Mutations in a minibinder against an actinomycete DinB superfamily protein

The target is a DinB superfamily protein from Actinomycetes.

Target sequence: MDTSPLSFLRRQYDIAWALTEISLAGLGDEECFWLPSPGAWTVRREPDGSWRADWAETEPDPPPLVSVGWLTWHVDMWWSTAHAHAVGRETTSPEQIVWAGTAAAAVARIERLHADWSAVLDQARDEDLAVAPASSWPFPGGQPFGDVLAWVNLELMKNAAEIGQLRRIRLVGNG

Starting binder sequence: MPFLSIDDLRSANPRSSRLYVDQALELFLQNFMEFAESNDDPEEVERYFEMLVFAIPELRRRNPALREVLRERR

Modelled complex:
Amino acid sequence: MDTSPLSFLRRQYDIAWALTEISLAGLGDEECFWLPSPGAWTVRREPDGSWRADWAETEPDPPPLVSVGWLTWHVDMWWSTAHAHAVGRETTSPEQIVWAGTAAAAVARIERLHADWSAVLDQARDEDLAVAPASSWPFPGGQPFGDVLAWVNLELMKNAAEIGQLRRIRLVGNG
Amino acid sequence: MPFLSIDDLRSANPRSSRLYVDQALELFLQNFMEFAESNDDPEEVERYFEMLVFAIPELRRRNPALREVLRERR
Repeated sequence: MDTSPLSFLRRQYDIAWALTEISLAGLGDEECFWLPSPGAWTVRREPDGSWRADWAETEPDPPPLVSVGWLTWHVDMWWSTAHAHAVGRETTSPEQIVWAGTAAAAVARIERLHADWSAVLDQARDEDLAVAPASSWPFPGGQPFGDVLAWVNLELMKNAAEIGQLRRIRLVGNG
Repeated sequence: MPFLSIDDLRSANPRSSRLYVDQALELFLQNFMEFAESNDDPEEVERYFEMLVFAIPELRRRNPALREVLRERR
């Protein structure tokens, strides 16, 4: 049990989530909207009151820096897609995912995704890991379930570290 | 040598130090090394290693022990 591939992936998830919790702790609106550069991608309030992330089908060259608000939207975008895929629901496009409107609401959304994903992991079995999904997400040609689990762990780790780093850069730069 | 725990990570203060990210990367390394040492299927170990190398270049740069384990598999 402790040496199974599923046990490995679950422990990897627990580490990534712990980093995410720490990186999001006490996150404020000012931190979400702070721009690390003048052209950074962020979340913007539309006239209809919704919040939309800067996004492009083709990544700009050079790639822009991003705000913490954008990163919390980005986590929602890929994680809600991963969850929909795991439970056999239709996925939405990145343009359809709106930002929750405040830091507190964005964090609450990420905590809900954690709960939903934990339910996926709790139901998973080692024999499920080799089952390939019918869709081509996240990569062309479809992916075994175990690779999707590993991918989620790695994306969490990367985005949480980015959030934590930006929050520290803002803190040190303002002093 | 004792390994870090998730509880050690949770004691970090992200506003005063970036070390908590390094601690999380070290925990990732420890978890992978335990899996690699205990798993009899080298293709499975290589598959998850390739995902680590592809997705987390910073982990590879900052964790020489992981590079050492992976050098043995080349």

All structures and binding outcomes here come from computation, and none has been measured.

The first variant has tryptophan in place of binder Pro14, a loop residue against target Ile22, and leucine in place of binder Ala24, which meets target Leu19 and Met157 from helix 2. The pair is predicted to be strongly deleterious, and the starting design remains the current lead. No reliable bound structure emerges. Leucine may overfill the space alanine occupies, although losing the rigid proline could also matter.

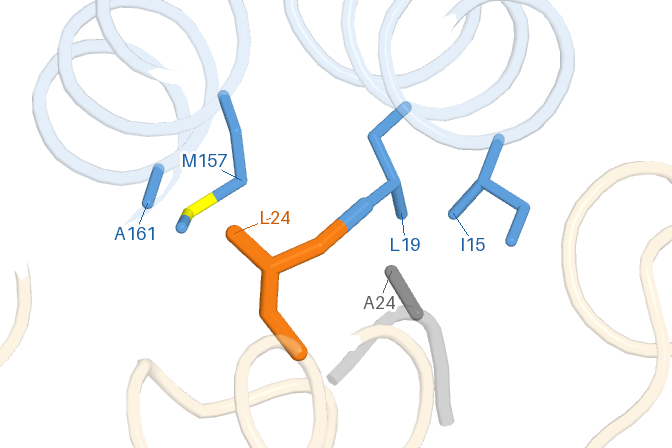
Leucine in place of binder Ala24 near target Leu19 and Met157, with the old side chain gray, the new one orange and target residues blue. These views use one predicted model apiece and draw its polar contacts as dashes; the text follows the consensus of the predictions, so the two can differ.

Tyrosine in place of binder Asn31 comes with methionine in place of Asn39. Asn31, on helix 2, lies against target Phe8 and Arg11 and hydrogen-bonds to Arg11 and the Phe8 backbone, while Asn39 only grazes target Thr3 and Pro5. The predicted effect is deleterious, and both are dropped. The binder's placement becomes uncertain, perhaps because a ring cannot reproduce the fit of the small amide.

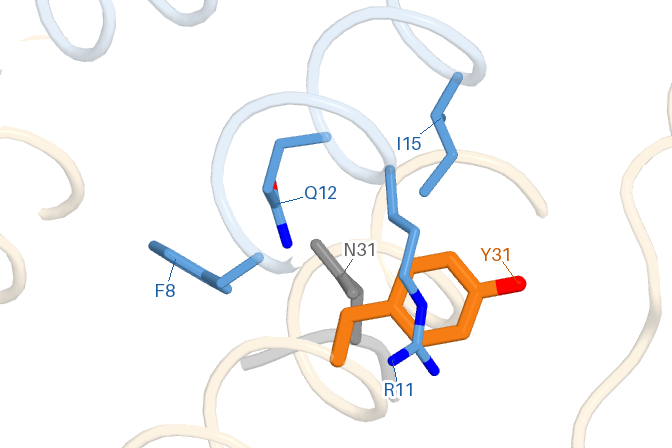
Tyrosine in place of binder Asn31, with target Phe8, Arg11, Gln12 and Ile15.

Next come threonine in place of binder Phe32, which rests on target Phe8, and isoleucine in place of Leu52, which brushes target Gln12 and Leu154. This variant is predicted to be deleterious and is set aside. Binder Ile52 contacts target Leu154 more firmly, but Thr32 hardly reaches target Phe8. The lost aromatic contact plausibly outweighs the gain.

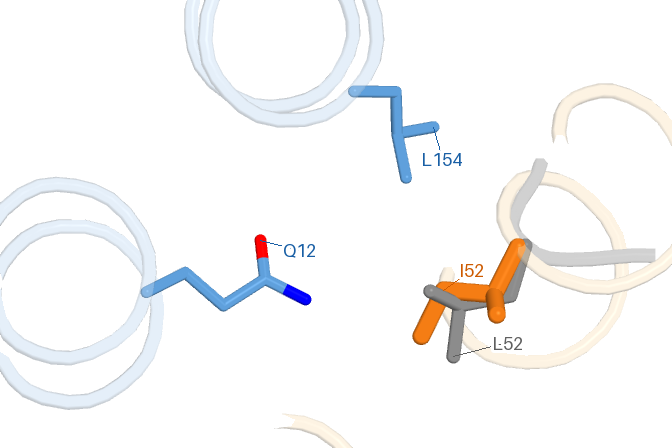
Isoleucine in place of binder Leu52, with target Gln12 and Leu154.

Phenylalanine in place of binder Asn31 and leucine in place of Phe32 alter adjacent residues that both touch target Phe8. Together they are predicted to be strongly deleterious and are not kept. No trustworthy complex is obtained. The loss of both asparagine's hydrogen bonds and the neighboring ring may be responsible.

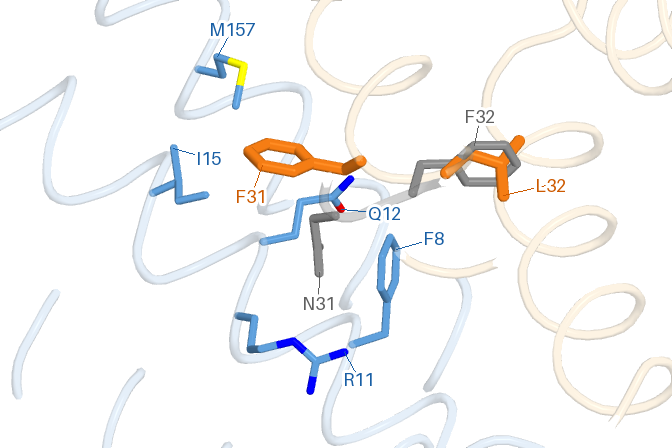
Phenylalanine in place of binder Asn31 and leucine in place of Phe32, near target Phe8, Arg11 and Gln12.

Another variant has alanine in place of binder Ser16, a loop residue marginally touching target Arg168, and lysine in place of Ala24, beside target Leu19 and Met157. A strongly deleterious effect is predicted, so the current lead stands. The binding arrangement is unresolved. Lysine, like leucine, is much larger than alanine, suggesting limited room at binder position 24, and it also brings charge to a nonpolar surface.

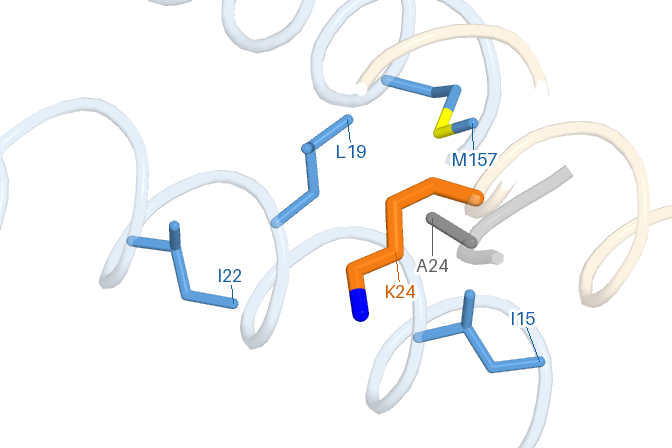
Lysine in place of binder Ala24, with target Ile15, Leu19, Ile22 and Met157.

Histidine in place of binder Arg18, which skims target Arg168, is paired with histidine in place of Phe28, which sits among target Gln12, Ile15, Ala16 and Met157. The combination is predicted to be deleterious and is discarded. Binder His18 hydrogen-bonds to target Arg168 and His28 to target Gln12, but the contact with target Ala16 disappears, as does that between binder Pro14 and target Ile22. New hydrogen bonds apparently fail to compensate for a smaller, more polar ring in a largely hydrophobic site.

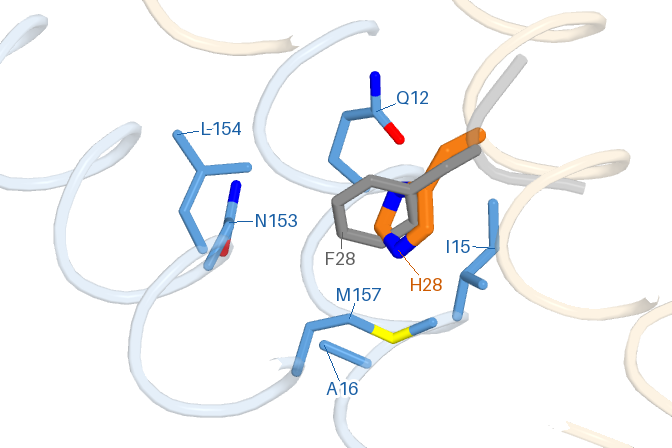
Histidine in place of binder Phe28, with target Gln12, Ile15, Ala16 and Met157.

Leucine in place of binder Asn31, the hydrogen-bond partner of target Phe8 and Arg11, accompanies glutamine in place of Tyr48, which reaches from helix 3 to target Phe8, Leu9 and Ala150. The prediction is strongly deleterious, and neither is retained. The complex cannot be modelled with confidence. Leucine lacks asparagine's polar groups and glutamine lacks tyrosine's broad ring, so either could contribute.

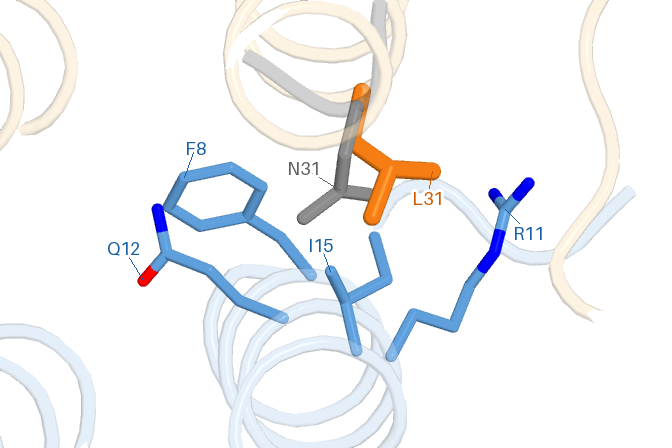
Leucine in place of binder Asn31, with target Phe8, Arg11, Gln12 and Ile15.

Valine in place of binder Arg10, which forms a salt bridge from helix 1 to target Glu21, is combined with tryptophan in place of Asn31, next to target Phe8 and Arg11. This pair is predicted to be strongly deleterious, leaving the current lead unchanged. The binder has no dependable placement. Valine cannot form the salt bridge, and tryptophan may crowd the target helix.

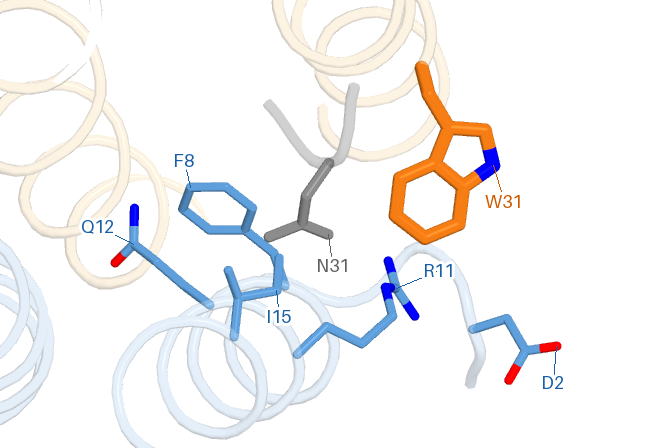
Tryptophan in place of binder Asn31, with the variant laid onto the earlier design's pose, near target Phe8, Arg11 and Gln12.

The next variant has serine in place of binder Tyr20 and aspartate in place of Ala55. Tyr20 covers target Leu19 and Ile22 and hydrogen-bonds to target Ser23, while Ala55, on helix 3, touches target Leu154. The result is predicted to be neutral, and the mutations are not carried forward. Binder Ser20 keeps only target Ile22, Asp55 still meets target Leu154, and binder Val21 now reaches target Leu19. That adjustment may offset the missing ring.

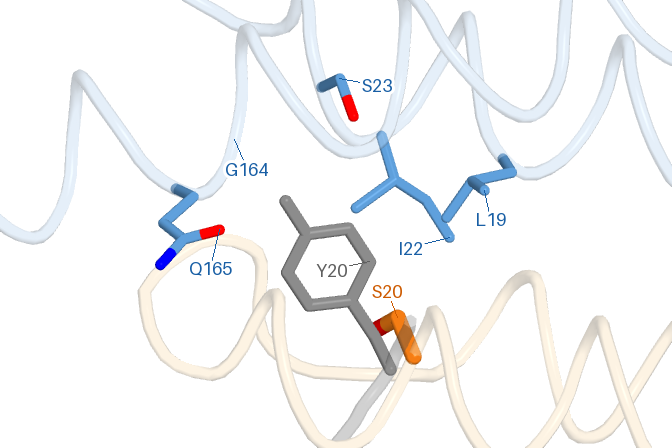
Serine in place of binder Tyr20, with target Leu19, Ile22 and Ser23.

Two mutations fall on binder helix 3: phenylalanine in place of Glu44, which touches target Pro5, and isoleucine in place of Ala55, which touches target Leu154. They are predicted to be beneficial, and this variant becomes the current lead. Binder Phe44 spans target Pro5, Phe8 and Leu9, while Ile55 reaches target Trp151, Leu154 and Lys158. Binder Val21 also gains target Gly164 and Gln165, though the salt bridge to target Glu21 is lost. Both new side chains probably bury more nonpolar surface, but their contributions cannot be separated.

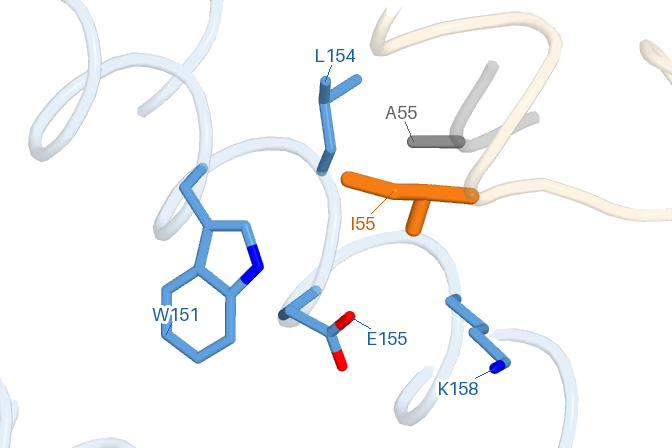
Isoleucine in place of binder Ala55, with target Trp151, Leu154 and Lys158.

Tyrosine in place of binder Arg10, now only loosely near target Asp14, Ala18 and Glu21, comes with leucine in place of Tyr20, which lies on target Leu19 and Ile22. The variant is predicted to be deleterious and is not adopted. Binder Tyr10 contacts target Ala18 and Ile22 and hydrogen-bonds to Glu21, and Leu20 keeps both partners. However, binder Leu9 loses target Ala18, and binder Pro14 loses target Ile22. Since position 20 accepted serine in another pairing, Tyr10 displacing its neighbors is a possible explanation.

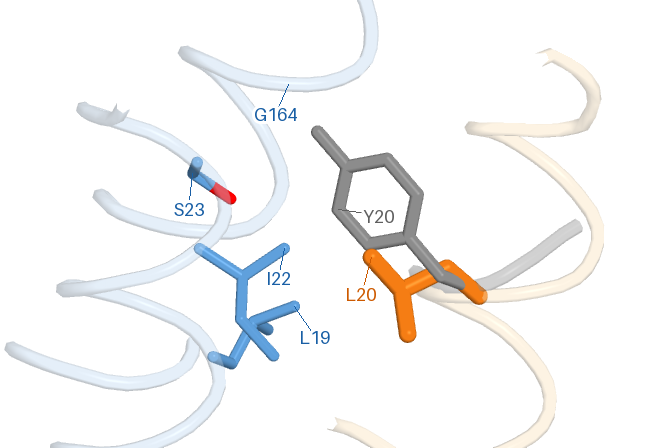
Leucine in place of binder Tyr20, with target Leu19, Ile22 and Ser23.

Leucine in place of binder Ile6, which meets target Asp14, Ile15 and Ala18, is joined by tyrosine in place of Asn63, a helix 4 residue with no persistent target contact. A beneficial effect is predicted, and both pass into the current lead. Binder Leu6 retains target Asp14 and Ile15, while Tyr63 forms no lasting contact. The contacts do not explain the gain, though leucine generally suits a helix better than isoleucine.

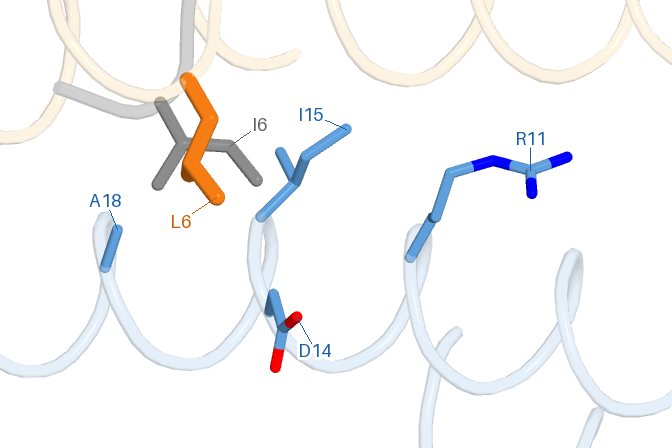
Leucine in place of binder Ile6, with target Asp14, Ile15 and Ala18.

Glutamine in place of binder Asn31, which now lies against target Gln12 and Ile15, is tested with tyrosine in place of Glu72, which has no stable target partner. The pair is predicted to be deleterious and is dropped. Binder Gln31 keeps target Ile15 and hydrogen-bonds to target Gln12, and Tyr72 stays unengaged. These contacts offer no clear cause.

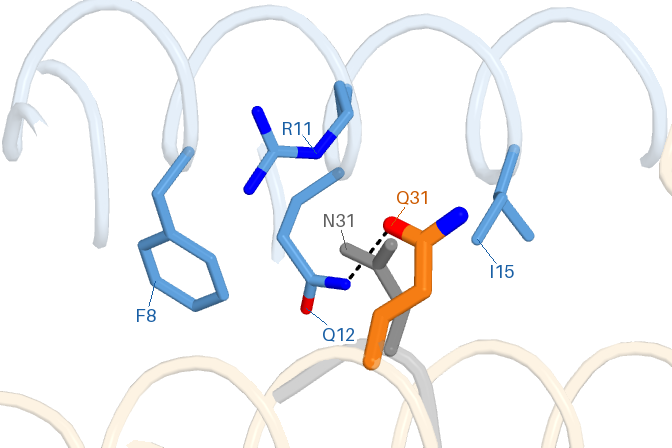
Glutamine in place of binder Asn31, with target Gln12 and Ile15.

Arginine in place of binder Glu58 and tyrosine in place of Glu72 change two helix 4 residues that lack consistent target contacts. The predicted outcome is deleterious, and the current lead holds. Binder Arg58 only brushes target Gln165, and Tyr72 finds no partner. The cause may lie in the binder's own charge balance or fold.

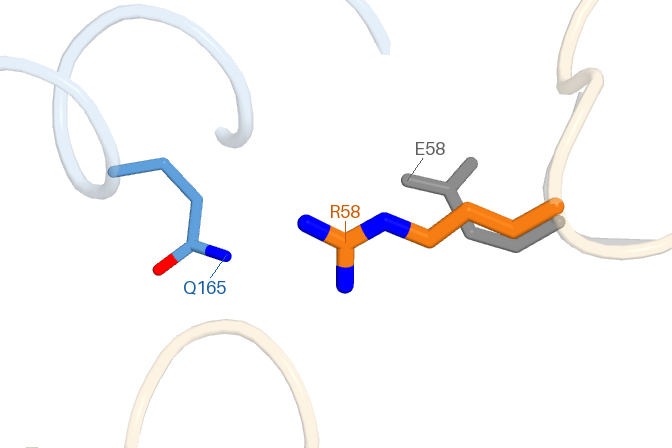
Arginine in place of binder Glu58, with target Gln165.

Glutamine in place of binder Asn31, beside target Gln12 and Ile15, is also paired with lysine in place of Arg61, which makes no sustained target contact. This variant is predicted to be deleterious and is not kept. Binder Gln31 touches target Arg11 and Ile15 and hydrogen-bonds to target Gln12, including its backbone, while Lys61 remains unengaged. Every replacement for binder Asn31 is larger and appears in a poorer variant, suggesting a size limit, although none is tested alone.

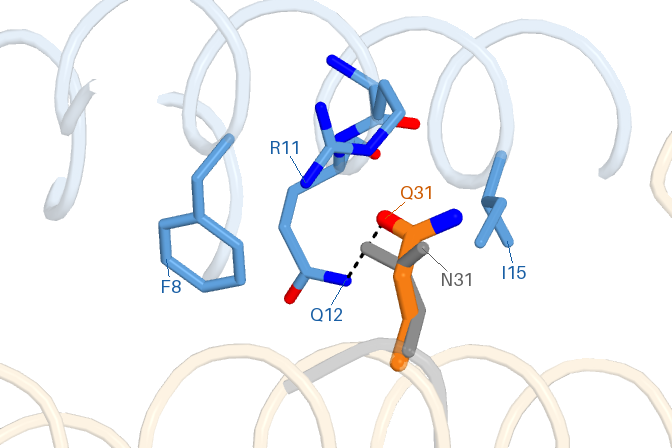
Glutamine in place of binder Asn31, with target Arg11, Gln12 and Ile15.

The best design carries leucine in place of Ile6, phenylalanine in place of Glu44, isoleucine in place of Ala55 and tyrosine in place of Asn63. It is predicted to bind far better than the starting design, with a confidently modelled interface.

Final binder sequence: MPFLSLDDLRSANPRSSRLYVDQALELFLQNFMEFAESNDDPEFVERYFEMLVFIIPELRRRYPALREVLRERR

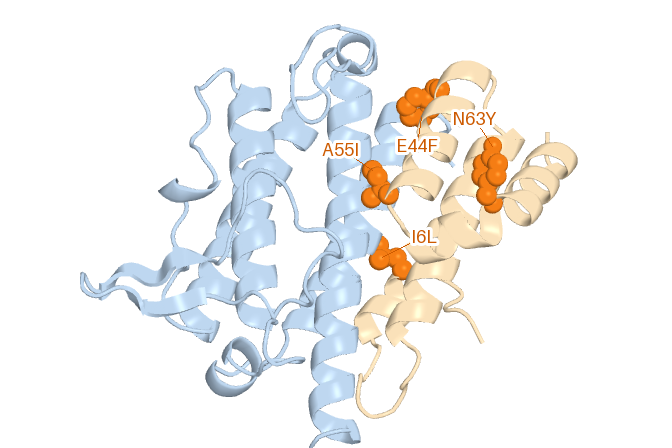
The final complex, with the target pale blue, the binder pale orange and side chains that differ from the start as orange spheres.

The predictions favor broad nonpolar coverage of this target's helices, with the caveat that all mutations come in pairs. Binder Phe32, Phe35, Phe44 and Tyr48 surround target Phe8, and binder Phe28 bridges target Ile15 and Met157, so aromatic side chains appear to suit these positions. Aliphatic residues serve elsewhere: binder Leu6 and Leu27 on target Ile15, binder Leu9 on target Ile22, binder Val21 on target Ala161, and binder Leu52 and Ile55 on target Leu154. Binder Arg47 keeps a salt bridge to target Asp147, while position 20 seems not to require its ring.

The predictions also favor keeping a small alanine at binder position 24 and a compact asparagine at 31. They argue against enlarging either, against smaller or more polar residues at 28, 32 and 48, and against counting on added hydrogen bonds alone to improve binding.